# A Two-Helix Binder on a Bacterial Isomerase: Reading an Interface Change by Change

## The target and its site

The target was a putative mannose-6-phosphate isomerase from bacteria, possibly a single domain of it. Enzymes of this name interconvert mannose-6-phosphate and fructose-6-phosphate.

Target sequence: MRSTMSVSDAGDIHVVVHGQQAYRGKQGLDYTPGISATSVGSRALWLGAVTIPPGGRTKAHVHEQHESAFYLVSGEEVELWIGNALEHRHLAHPGDYLYIPPGIPHVAVNRTPVPAFFVGARTDPSEQESVVMTPNLDGLVP

The binder was a 73-residue minibinder that met the target with two helices.

Starting design: NREELRREIVALMAEAAQELQKAENADGLLRELREVAERFREGGHSSEELREMIRKLRRILRRIREKIRRERQ

Predicted complex (target, then binder):
């Protein structure tokens, strides 16, 4: 089946996106796209599945222009480190929401032996997320 | 005044992390920097404790810069 709606459906718009190929993002996470400019012609939104593998973490990075939000669907515990020197550490568990404003460095860490699965959203509809890496900060997270 | 001290600590940690990228074989300095960062994250510090962290961070930063200078010679 195509990744987008067929024109035969109710005339016009296919609003269900099925089975997308996962890919590895610049910061080291696995993404399964869902709603994006590429899939449905979204003008403002990206929505997809995001996985931090067991023992995994993101690289330190910033989103200069867009907001990101995540709902932790399953896993055990995730650490979100955030701030200009990653000085704030927050813990999230399944059922929690995470919000990452634009312009703030952050790292997400899954120290547990199970995958951390999120539904993620951002105000950048592109499949290739705008990410500025801040590798100088990686060492501040043990 | 404590808020100003906290902002100074964050700025110094970020500056030290940035300078440290320029140095080779700097694991010991990174460990020291990480120890201050961990202490800072615990919170609940008096103004004197925050000033002590600032002094330590300034010493770490000077040592990073000296190491970079030696490596360039």

The site combined strand residues Trp81 and Arg89, the loop from Asn84 to Glu87, and a stretch near the chain's end, running from Pro135 to Pro142. It therefore offered greasy surface (Leu140, Ala85), charge of both signs (Glu87, Arg89) and exposed backbone. Structures and outcomes alike were computed, and the binding effects remain estimates until experiments confirm them. Each round below tested a change on the best design so far, the current lead.

## Helix 1 and helix 2 around Asn136, Glu87 and Leu140

Round 1 changed Gln18 to Phe, on the binder's helix 1. Due to this change, the interaction was predicted to be essentially undisturbed, and the lead kept Gln18. The glutamine had only grazed the target's Asn136, and the phenylalanine did the same. A large aromatic ring probably gained little here because it found no new partner.

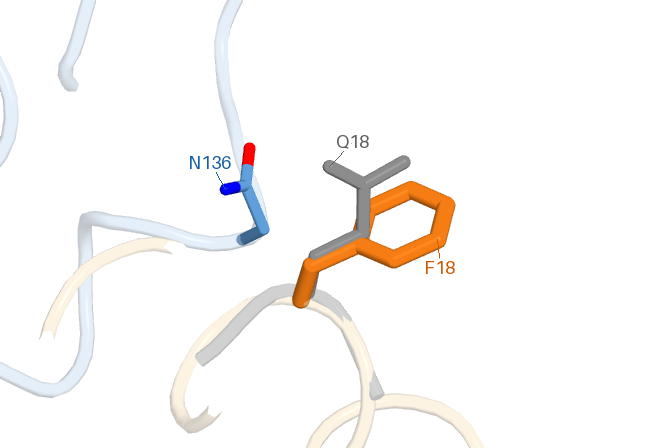
Close-up of Gln18 to Phe near the target's Asn136, with the old side chain in gray, the new one in orange and the target in blue. Throughout, dashed lines are the polar contacts of just the one model drawn; the text goes by what most predictions agree on, which may be fewer bonds.

Round 2 changed Ala37 to Leu, on helix 2. On the matter of this change, binding was predicted to improve, and the leucine variant became the current lead. Ala37 had made no lasting contact with the target. Leu37 reached both Glu87 and Leu140, and its larger nonpolar side chain plausibly helped by covering the greasy surface of Leu140.

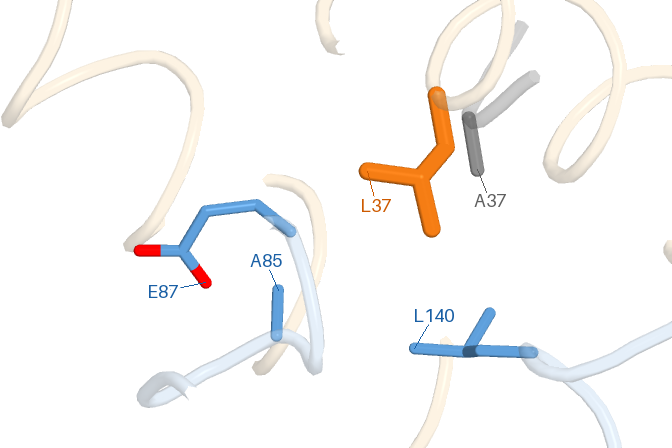
Close-up of Ala37 to Leu, with the target's Ala85, Glu87 and Leu140.

Round 3 changed Arg41 to Glu, also on helix 2. The grip of this variant on the target was predicted to loosen greatly, so Arg41 stayed. The arginine had lain against the target's Trp81 and Glu87, and its side chain had hydrogen-bonded to the backbone of Leu86 and Leu140. The glutamate could not be placed with any confidence. The likely reason is charge: a negative side chain was set close to the negative Glu87.

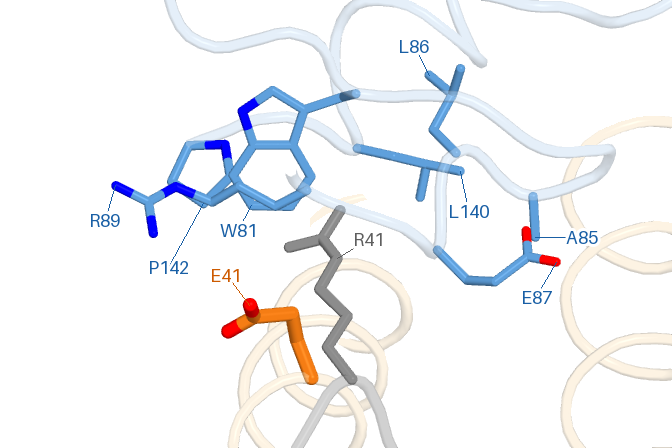
Close-up of Arg41 to Glu, with the target's Trp81, Ala85, Leu86, Glu87, Arg89, Leu140 and Pro142.

Round 4 returned to position 37 and changed Leu37 to Phe. Due to this change, the interaction was predicted to be undermined, and the lead kept its leucine. Leu37 had rested on Glu87 and Leu140, whereas the model gave no dependable position for Phe37. The ring was perhaps too bulky for a space that leucine had filled well.

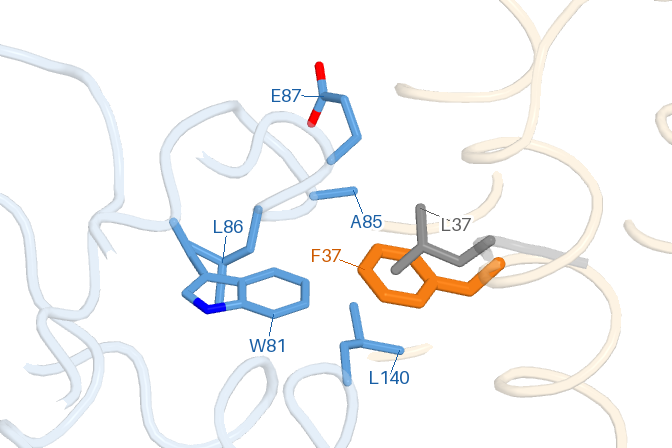
Close-up of Leu37 to Phe, with the target's Trp81, Ala85, Leu86, Glu87 and Leu140.

Round 5 changed Arg34 to Asn, one turn earlier on helix 2. On the matter of this change, binding was predicted to be about the same, and Arg34 was retained. The arginine side chain had hydrogen-bonded to the backbone of the target's Gly139. Asparagine kept that bond and also touched Leu140, while the binder's Gln18 picked up a hydrogen bond to Asn136. Keeping the Gly139 bond may be why so much shorter a side chain was tolerated.

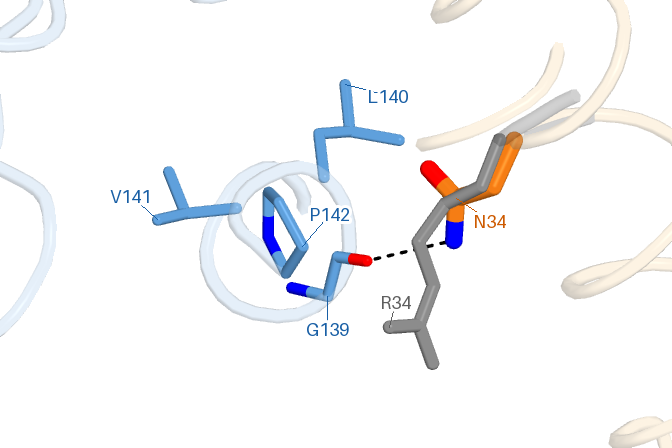
Close-up of Arg34 to Asn, with the target's Gly139, Leu140, Val141 and Pro142.

## The helix faces over Ala85, Glu87 and Leu140

Round 6 changed Ala17 to Tyr, on helix 1. The grip of this variant was predicted to loosen greatly, and the alanine stayed in the lead. Ala17 had sat directly against the target's Leu140; no reliable placement emerged for Tyr17. So small a residue in direct contact suggests a tight space, which a tyrosine would probably overfill.

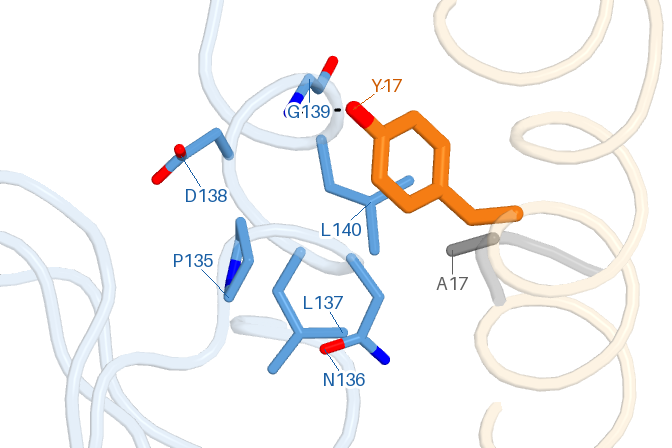
Close-up of Ala17 to Tyr, with the target's Pro135, Asn136, Leu137, Asp138, Gly139 and Leu140.

Round 7 changed Met13 to Tyr, one turn earlier on the same helix. Due to this change, the interaction was predicted to be severely undermined, and Met13 remained. The methionine had covered the target's Ala85 and Leu140, two nonpolar neighbors. The tyrosine had no trustworthy position in the model, and its bulk is the likeliest objection.

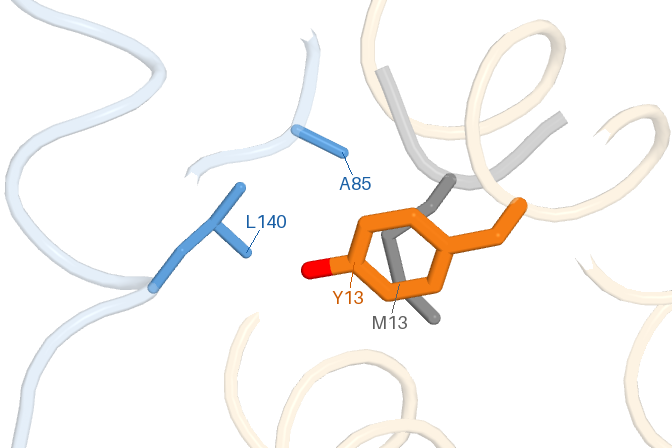
Close-up of Met13 to Tyr, with the target's Ala85 and Leu140.

Round 8 changed Phe40 to Tyr, on helix 2. On the matter of this change, binding was predicted to be about the same, so the lead kept Phe40. Both rings lay against the target's Glu87. The two side chains differ only by a hydroxyl group, which apparently neither found a useful partner nor got in the way.

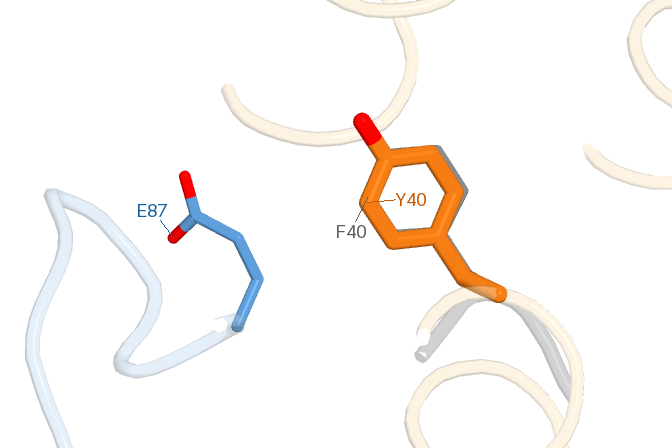
Close-up of Phe40 to Tyr beside the target's Glu87.

Round 9 changed Met13 to Val. The grip of this variant was predicted to tighten, and Val13 entered the current lead. The contacts do not explain the gain, since methionine and valine both touched Ala85 and Leu140. One inference is that the smaller side chain fitted the space better.

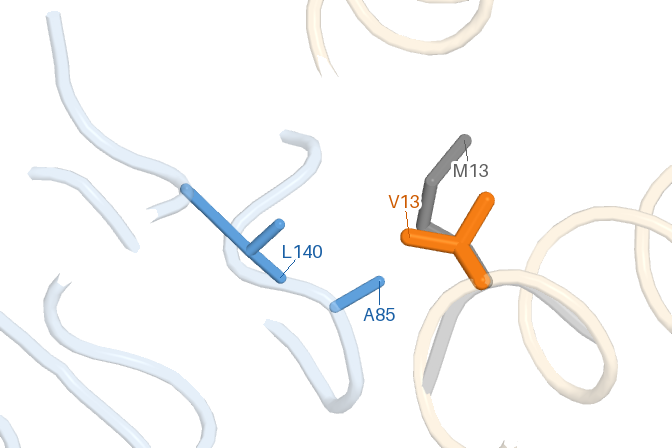
Close-up of Met13 to Val, with the target's Ala85 and Leu140.

Round 10 changed Ala14 to Val, the next residue along helix 1. Due to this change, the interaction was predicted to be reinforced, and this variant became the lead in its turn. Ala14 had only brushed the target's Asn84, Ala85 and Asn136. Val14 settled firmly against Asn84 and Ala85, and the modest increase in nonpolar surface probably accounts for the benefit.

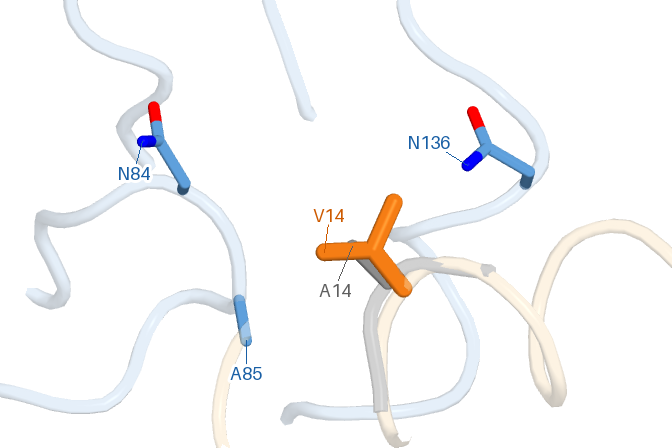
Close-up of Ala14 to Val, with the target's Asn84, Ala85 and Asn136.

## The binder's loop, then the two helices again

Round 11 changed His45 to Ala, in a loop of the binder. On the matter of this change, binding was predicted to be about the same, and His45 stayed. Neither side chain held any steady contact with the target, which is probably why the loss of a whole ring made no clear difference.

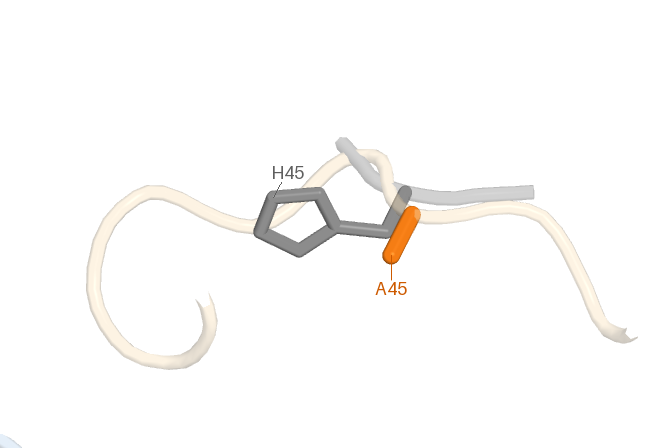
Close-up of His45 to Ala, where no target residue is close enough to be drawn.

Round 12 changed Val14 to Phe. The grip of this variant was predicted to loosen, and the lead held on to valine. Val14 had rested on the target's Asn84 and Ala85. Phe14 gave up both and lay against Leu137 instead, presumably because the larger ring could not fit where valine had been.

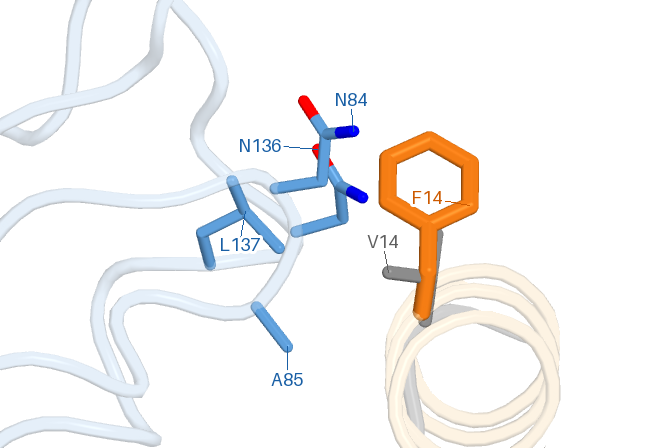
Close-up of Val14 to Phe, with the target's Asn84, Ala85, Asn136 and Leu137.

Round 13 changed Val13 to Leu. Due to this change, the interaction was predicted to be undermined, and Val13 was kept. The valine had touched both Ala85 and Leu140, but the leucine held only Ala85. Although equally nonpolar in character, leucine is larger, and the position again seemed to favor a compact side chain.

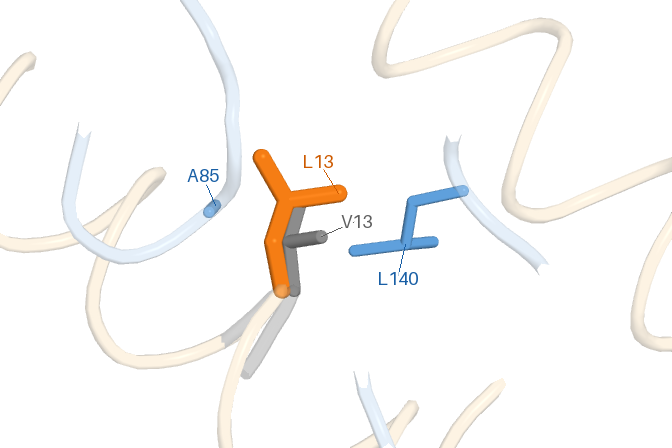
Close-up of Val13 to Leu, with the target's Ala85 and Leu140.

Round 14 changed Arg34 to Tyr. On the matter of this change, binding was predicted to suffer badly, so the arginine remained. Arg34 had hydrogen-bonded through its side chain to the backbone of Gly139 while lying on Leu140. Tyr34 kept Leu140 and added Pro142 but lost the hydrogen bond, and that loss is the likeliest cause.

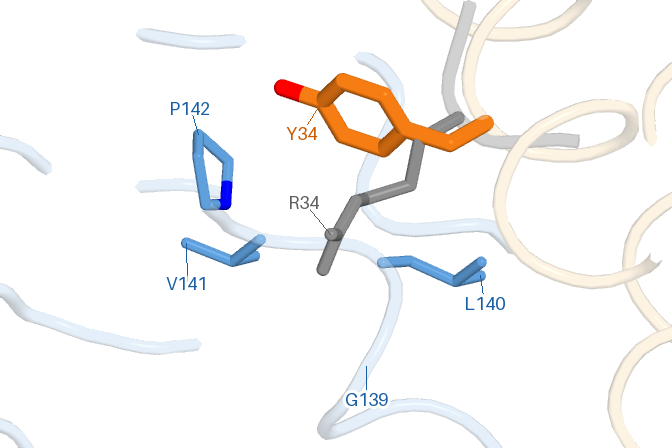
Close-up of Arg34 to Tyr, with the target's Gly139, Leu140, Val141 and Pro142.

Round 15 changed Gln21 to Tyr, on helix 1. The grip of this variant was predicted neither to tighten nor to loosen appreciably, and Gln21 stayed. The glutamine had lain against the target's Asn136; the tyrosine did too, and also reached Pro135. The extra contact evidently added little, and the model does not show why.

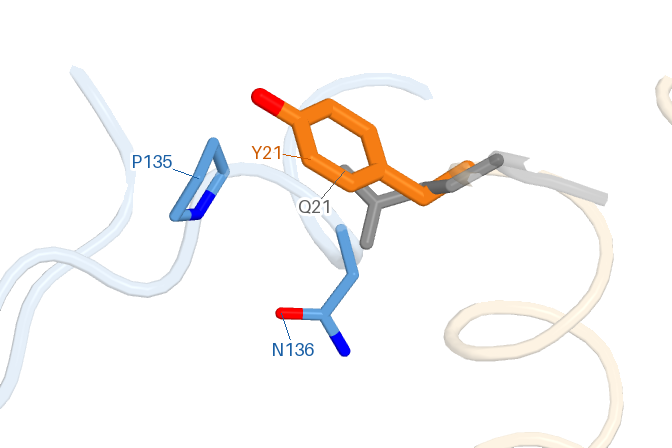
Close-up of Gln21 to Tyr, with the target's Pro135 and Asn136.

## The Arg89 side and the start of helix 1

Round 16 made three changes together: Gln18 to Ser on helix 1, Ala26 to Gly in a loop, and Arg41 to Ile on helix 2. Due to these changes, the interaction was predicted to be reinforced, and the triple variant became the current lead. Ser18 kept the hydrogen bond to the target's Asn136 but not the packing around it. Position 26 touched nothing before or after. Arg41 had contacted Trp81 and Glu87 and bonded to the backbone of Leu86 and Leu140; Ile41 gave up those bonds, kept Trp81 and Glu87, and added Arg89. Elsewhere, the binder's Arg34 reached Pro142 and its Glu38 formed a salt bridge with Arg89. Removing a positive charge near Arg89 may have helped, but the round cannot divide the credit among the three.

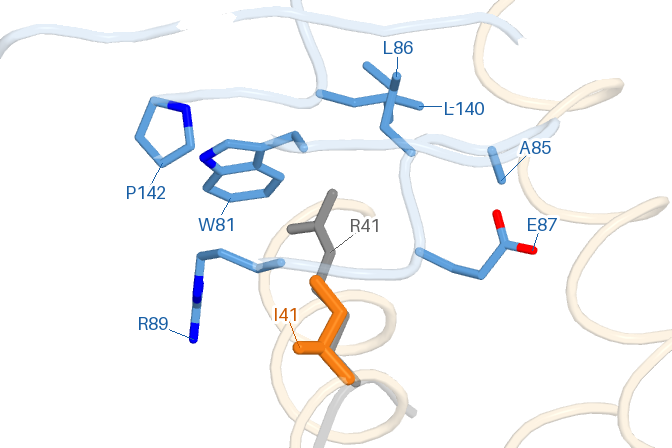
Close-up of Arg41 to Ile, with the target's Trp81, Ala85, Leu86, Glu87, Arg89, Leu140 and Pro142.

Round 17 changed Glu38 to Val, on helix 2. On the matter of this change, binding was predicted to suffer, and Glu38 was retained. The glutamate's salt bridge with the target's Arg89 vanished, leaving Val38 with a faint touch on Pro142. Nearby, Ile41 lost Arg89 and Arg34 lost Leu140, though Val14 gained Asn84. Losing the pairing of opposite charges is the simplest explanation.

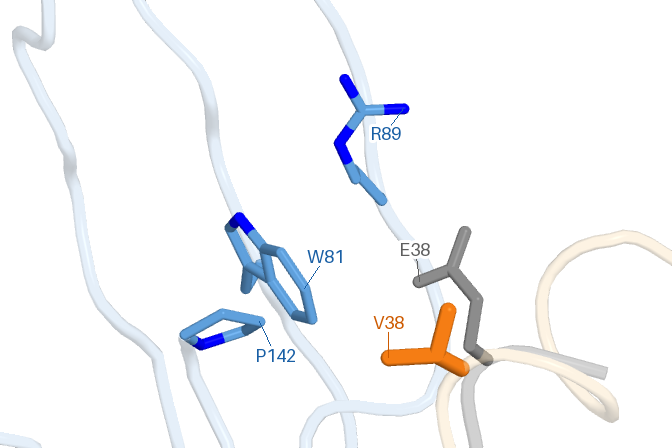
Close-up of Glu38 to Val, with the target's Trp81, Arg89 and Pro142.

Round 18 changed Val10 to Lys, near the start of helix 1. The grip of this variant was predicted to loosen greatly, and the lead kept its valine. Val10 had rested on the target's Asn84 and Glu87. Lys10 exchanged Asn84 for Ala85 and even formed a salt bridge with Glu87, so the contacts do not explain the result. A cost for placing a charge where a nonpolar side chain had sat is one possibility.

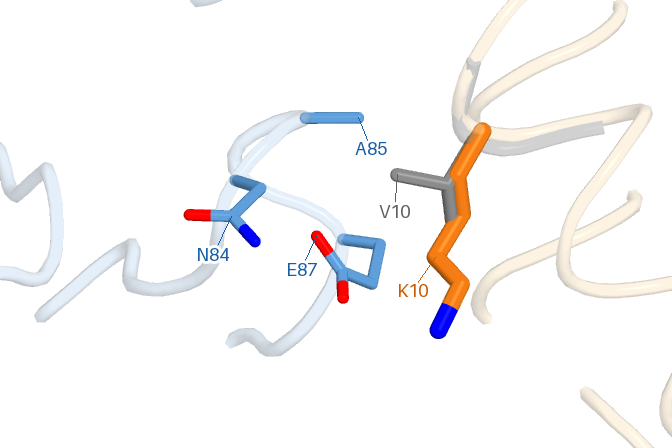
Close-up of Val10 to Lys, with the target's Asn84, Ala85 and Glu87.

The lead from round 16 was thus the overall best, with a predicted grip far stronger than the starting design's. It carried Val13, Val14, Ser18, Gly26, Leu37 and Ile41.

Final design: NREELRREIVALVVEAASELQKAENGDGLLRELREVLERFIEGGHSSEELREMIRKLRRILRRIREKIRRERQ

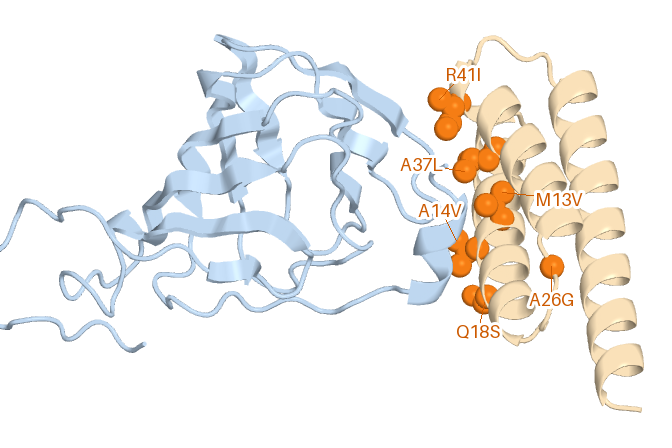
The whole final complex, with the target in pale blue, the binder in pale orange and the side chains that differ from the start as orange spheres.

## What this target wants from a binder

The predictions favored a close-fitting nonpolar face on helix 1. Valine served best of the side chains tried at positions 10, 13 and 14, against the target's Asn84, Ala85, Glu87 and Leu140, and alanine was best kept at 17. On helix 2, leucine suited position 37, over Glu87 and Leu140. Tyrosine at 13 or 17 and phenylalanine at 14 or 37 were best avoided. Aromatics were not barred everywhere: position 40 accepted phenylalanine or tyrosine, and positions 18 and 21 tolerated a ring without gain.

Polar side chains mattered at particular points. Position 34 called for one that could hydrogen-bond to the backbone of Gly139, as arginine and asparagine did and tyrosine did not. Position 38 favored glutamate, opposite Arg89. Position 41 was a poor place for a negative charge, beside Glu87; isoleucine looked promising there, but it was tested only alongside Ser18 and Gly26, so its own share is unknown. A lysine at position 10 was disfavored despite its salt bridge, a reminder that a new contact does not guarantee a better predicted binder. Leu30 and Leu33, which lay on Gly139 and Leu140, were never varied, so their importance remains an open question.